Student: The target is a FAS1-like dehydratase domain-containing protein from Actinomycetes, possibly just one domain of it.

Its sequence: MAAAPVRATEPAALRRELRALVGTVSAPRTRPVLASDVHRFRLATAAGGGAGSTDPTVVPAVGSVVPPTFFCPDPLVAAEALGLPRPRPLSRTIDGGSQWQVVRPVRVGDTLTLVARIAAITPRTTADGRPMVLTVIEVLAWNQDGHQVGVARGTSVSYEERVS

The starting 74-residue minibinder: MKTFRFSQLDEYGIPLTDPDHEFDIKAKSKEEALEKAKERGYEPLHKFNKNSFLMLKKTEDEVELVAVRVEEIN

Where is the site?

Tutor: It spans target strand residues, including T113, V115, R117 and W142, and loops bearing V25 to P28, V103, R104 and N143 to Q148. All structures and binding effects here are computed predictions rather than experimental measurements. Each round is compared with the template, the best design so far.

Student: The first edit is L45F, in the binder's third strand, where leucine rests on target P28. How does it fare?

Tutor: It is predicted to be advantageous, and F45 enters the template. The ring keeps P28 and reaches V115, although binder L56 leaves target V25. The larger side chain probably covers this nonpolar patch more fully.

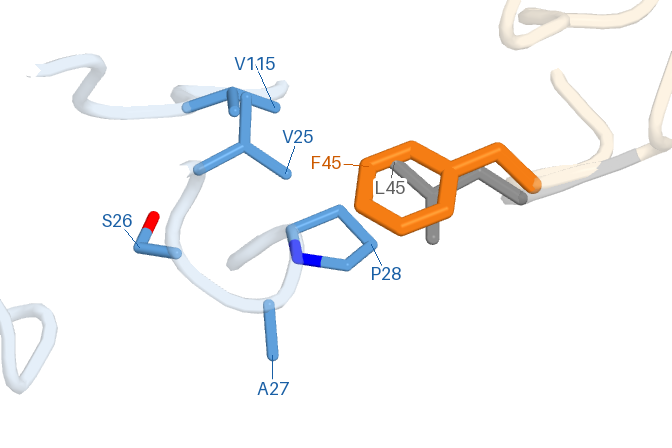
L45F beside target V25, S26, A27, P28 and V115, with the old side chain gray, the new one orange and the target's residues blue. Only one of the repeated predictions is pictured each time, with dashes for its possible hydrogen bonds; the text follows the consensus of the predictions, so the two can differ.

Student: What about H46F next door? The histidine touches target P28 and T113 and hydrogen-bonds to T113.

Tutor: This edit is predicted to be damaging, so H46 stays. Phenylalanine touches the same residues but cannot make the hydrogen bond, and binder F48 loses T113 too. The threonine hydroxyl seems to favor a polar partner.

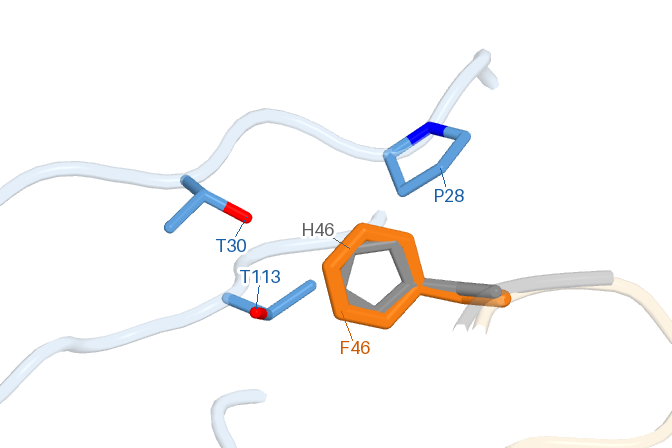
H46F with target P28, T30 and T113.

Student: In the binder's fourth strand, L54 lies against target W142. What does L54V do?

Tutor: It is predicted to be severely damaging and is dropped. Valine still meets W142, and binder F45, L56 and L65 gain target V25. However, binder H46 loses its hydrogen bond to T113, F48 leaves T113, and N49 loses its hydrogen bond to the target's Q144 backbone. The shorter side chain may let the binder settle in a poorer position.

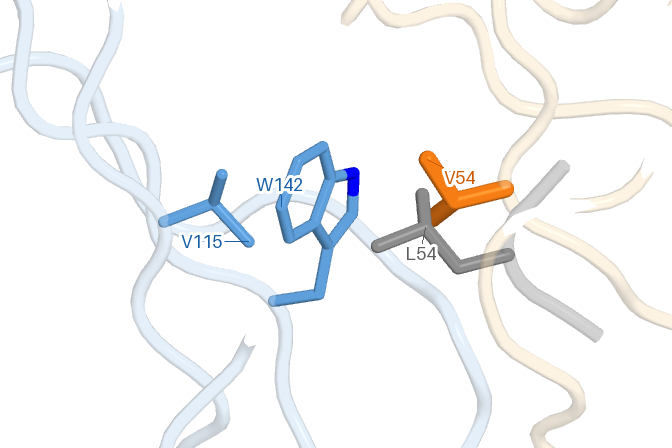
L54V near target V115 and W142.

Student: And F45R, replacing the ring that covers target P28 and V115?

Tutor: The prediction is a damaging change, so the template keeps F45. Arginine hydrogen-bonds to the target's S26 backbone but gives up P28 and V115. Binder L56 regains V25, while F48 loses T113. The new bond apparently cannot repay the lost nonpolar packing.

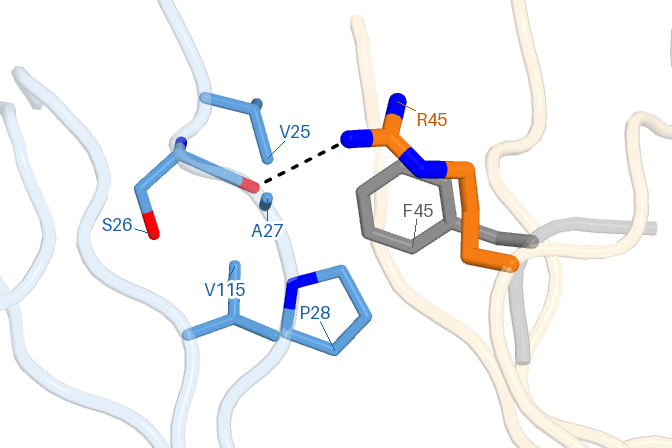
F45R with target V25, S26, A27, P28 and V115.

Student: Binder T59 is in a loop with no lasting target contact. How does T59S do?

Tutor: It is predicted to be tolerated, with no real gain, and is not carried forward. Serine also stays clear of the target, so removing a methyl group probably matters little.

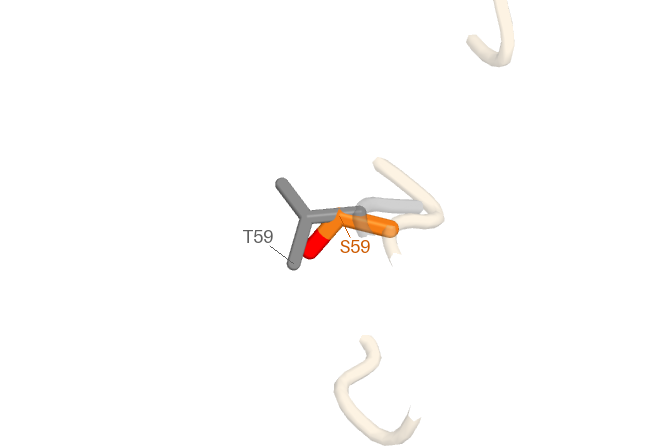
T59S, with no target residue near enough to draw.

Student: F48, in the binder's third strand, sits against target T113, W142 and G146. What happens with F48T?

Tutor: The edit is predicted to be highly damaging, and F48 remains. Threonine touches Q144 in place of those partners, while binder F45 picks up target A27. A small polar side chain likely cannot fill the space the ring occupies beside the tryptophan.

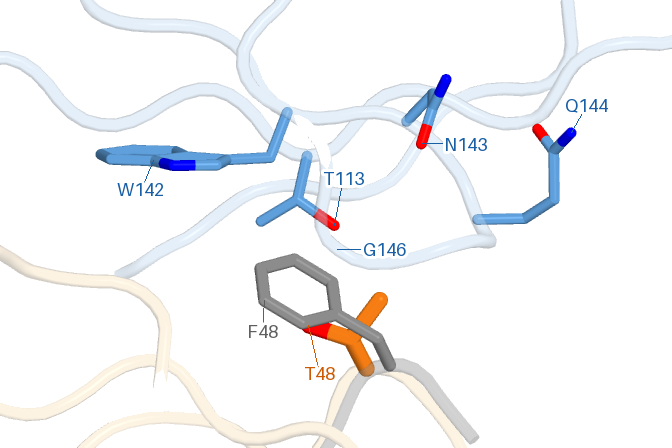
F48T among target T113, W142, N143, Q144 and G146.

Student: A67, in the binder's fifth strand, only grazes target W142 and G146. What about A67Q?

Tutor: It is predicted to be strongly damaging and is set aside. Glutamine hydrogen-bonds to the G146 backbone and binder F45 gains V25, but binder N49 loses its bond to the Q144 backbone. The long side chain may crowd this target loop.

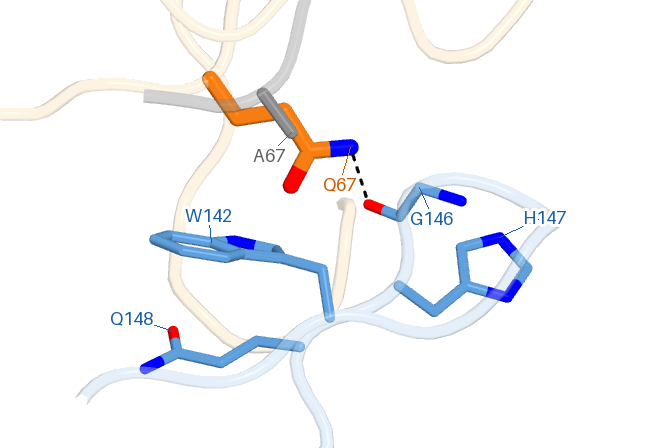
A67Q with target W142, G146, H147 and Q148.

Student: How does F45M compare with the phenylalanine on target P28 and V115?

Tutor: Methionine is predicted to be tolerated, about level with the template, which keeps F45. It holds V115 and loses P28, while binder L56 and L65 gain V25. Given the results for leucine and arginine, a nonpolar side chain that reaches V115 seems to matter more than a ring as such.

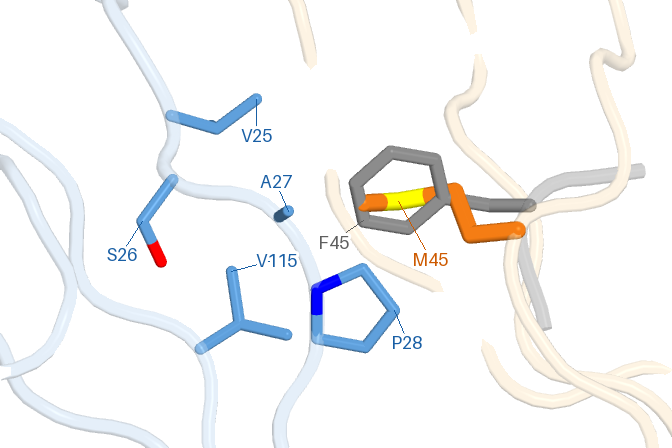
F45M beside target V25, S26, A27, P28 and V115.

Student: And the same swap in F48M, where the ring meets target T113, W142 and G146?

Tutor: Here it is predicted to be very damaging, and it is discarded. No reliable binding arrangement emerges, so new contacts cannot be described. Since threonine also fares badly, this position may need a broad, rigid ring, with nonpolar character alone falling short.

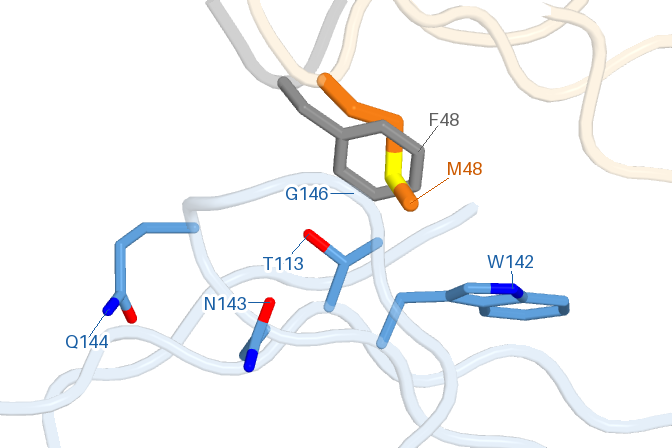
F48M with target T113, W142, N143, Q144 and G146.

Student: Binder E11, in a loop, leans on target V103. What does E11W bring?

Tutor: It is predicted to be tolerated without improving the design, so E11 stays. Tryptophan keeps V103 and adds target Q101, Q148 and V151. The contacts do not explain why this wider coverage brings no benefit.

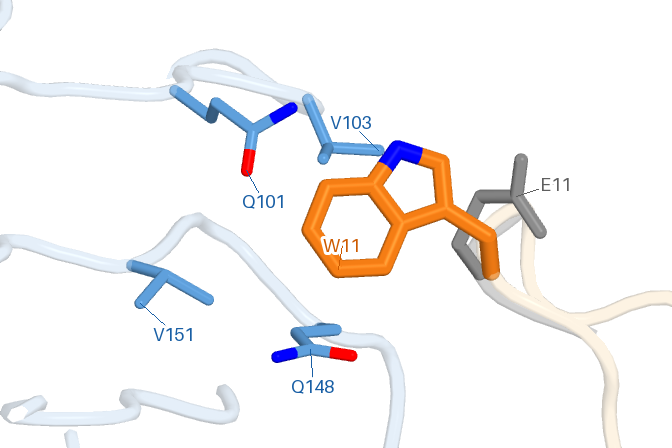
E11W with target Q101, V103, Q148 and V151.

Student: Its neighbor Y12 hydrogen-bonds to target R104 through the backbone. What about Y12F?

Tutor: The predicted effect is neutral, and the template retains Y12. Phenylalanine preserves the bond and lies against V103. A backbone bond does not use the tyrosine hydroxyl, which may be why that group is dispensable.

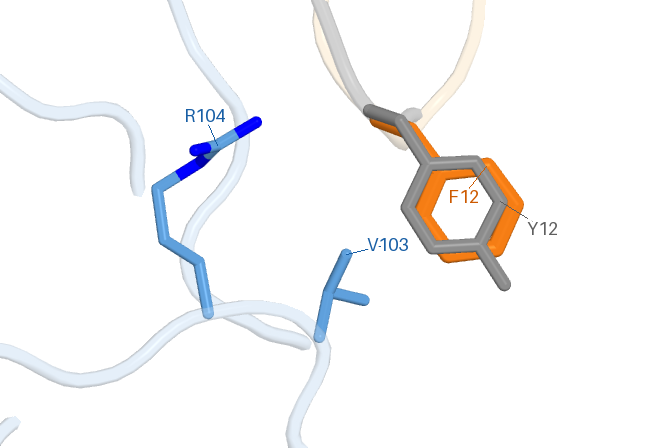
Y12F beside target V103 and R104.

Student: How does E11Y fare, replacing the glutamate against target V103?

Tutor: It is predicted to be tolerated, leaving the template unchanged. Tyrosine touches V103 and Q148. With glutamate, tryptophan and tyrosine all comparable, this position appears to contribute little through its particular chemistry.

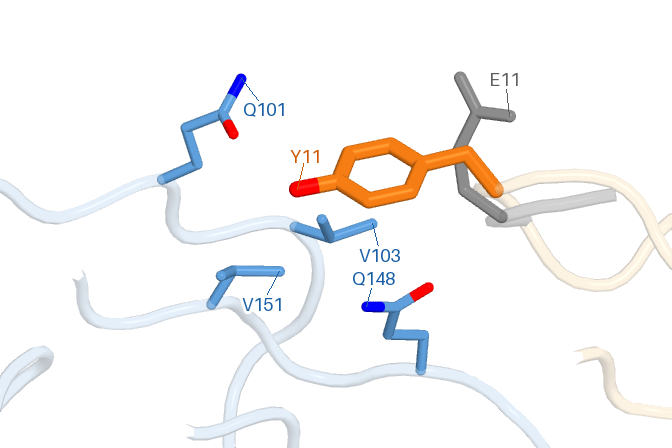
E11Y with target Q101, V103, Q148 and V151.

Student: L65, in the binder's fifth strand, contacts target V115 and W142. What follows from L65E?

Tutor: It is predicted to be severely damaging, so L65 stays. Glutamate forms a salt bridge with target R117, keeps W142 and gains V25, as does binder F45, but it loses V115. Stripping water from a charged group in these nonpolar surroundings probably costs more than the salt bridge returns.

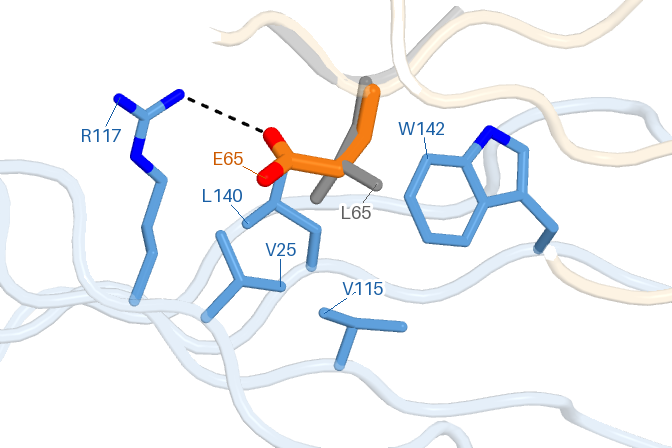
L65E among target V25, V115, R117, L140 and W142.

Student: In the binder's first strand, L9 just brushes target G146. What about L9F?

Tutor: This edit is predicted to be tolerated, with little change, and is not adopted. Phenylalanine finds no stable target contact, and binder Y12 loses its backbone bond to R104. That suggests this edge of the interface carries little weight.

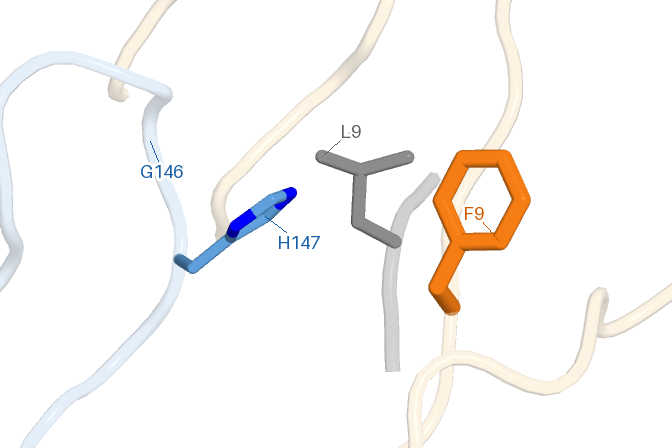
L9F near target G146 and H147.

Student: What does A67S do, where the alanine lightly meets target W142 and G146?

Tutor: Serine is predicted to be advantageous, and S67 joins F45 in the template. It hydrogen-bonds to the G146 backbone with no contacts lost elsewhere. Glutamine bonds to that backbone too, so size is the likely difference: serine seems to fit without disturbing binder N49's bond to Q144.

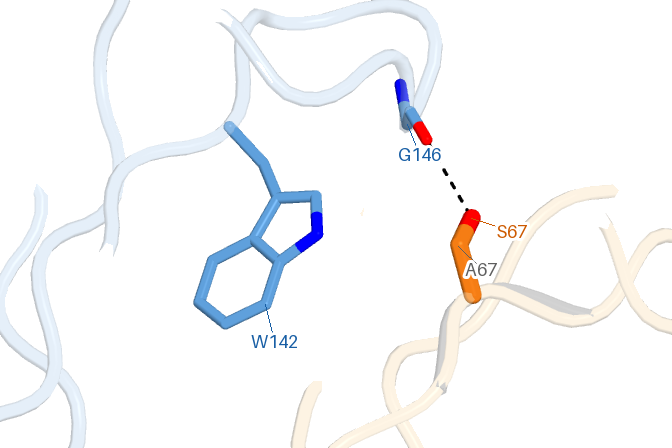
A67S with target W142 and G146.

Student: Binder P19 lies in a loop, making no sustained target contact. How does P19G do?

Tutor: It is predicted to be tolerated, without a gain, so P19 remains. Glycine makes no steady contact either, and any added flexibility seems to matter little to the interface.

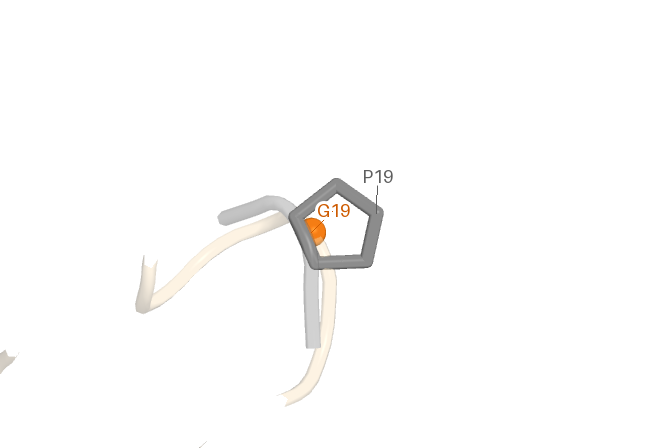
P19G, with no target residue close enough to show.

Student: Which design is best overall?

Tutor: The one carrying L45F and A67S. It is predicted to be far better than the start, and its modelled interface is a confident one.

Its sequence: MKTFRFSQLDEYGIPLTDPDHEFDIKAKSKEEALEKAKERGYEPFHKFNKNSFLMLKKTEDEVELVSVRVEEIN

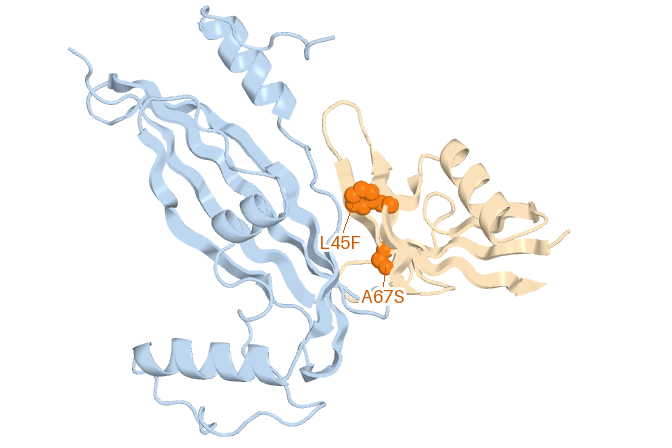
The whole final complex, with the target pale blue, the binder pale orange and the side chains that differ from the start as orange spheres.

Student: So what does this target want from a binder?

Tutor: The predictions favor nonpolar packing around target W142, V115 and P28. On the binder, that means phenylalanine at 48, leucines at 54 and 65, and a side chain at 45 that reaches V115, either phenylalanine or methionine.

Around this, they favor well-fitted hydrogen bonds: binder H46 to target T113, and the small S67 to the G146 backbone. Binder N49's bond to the Q144 backbone also looks worth preserving, as does V63's backbone bond to R117, though neither position is tested directly. The edits at binder positions 9, 11, 12, 19 and 59 make little predicted difference.

The predictions argue against charge at 45 or 65, losing the ring at 48, shortening 54, removing the hydrogen-bonding group at 46, or placing a long side chain at 67. Here a new polar contact appears to help only when the surrounding interface stays intact.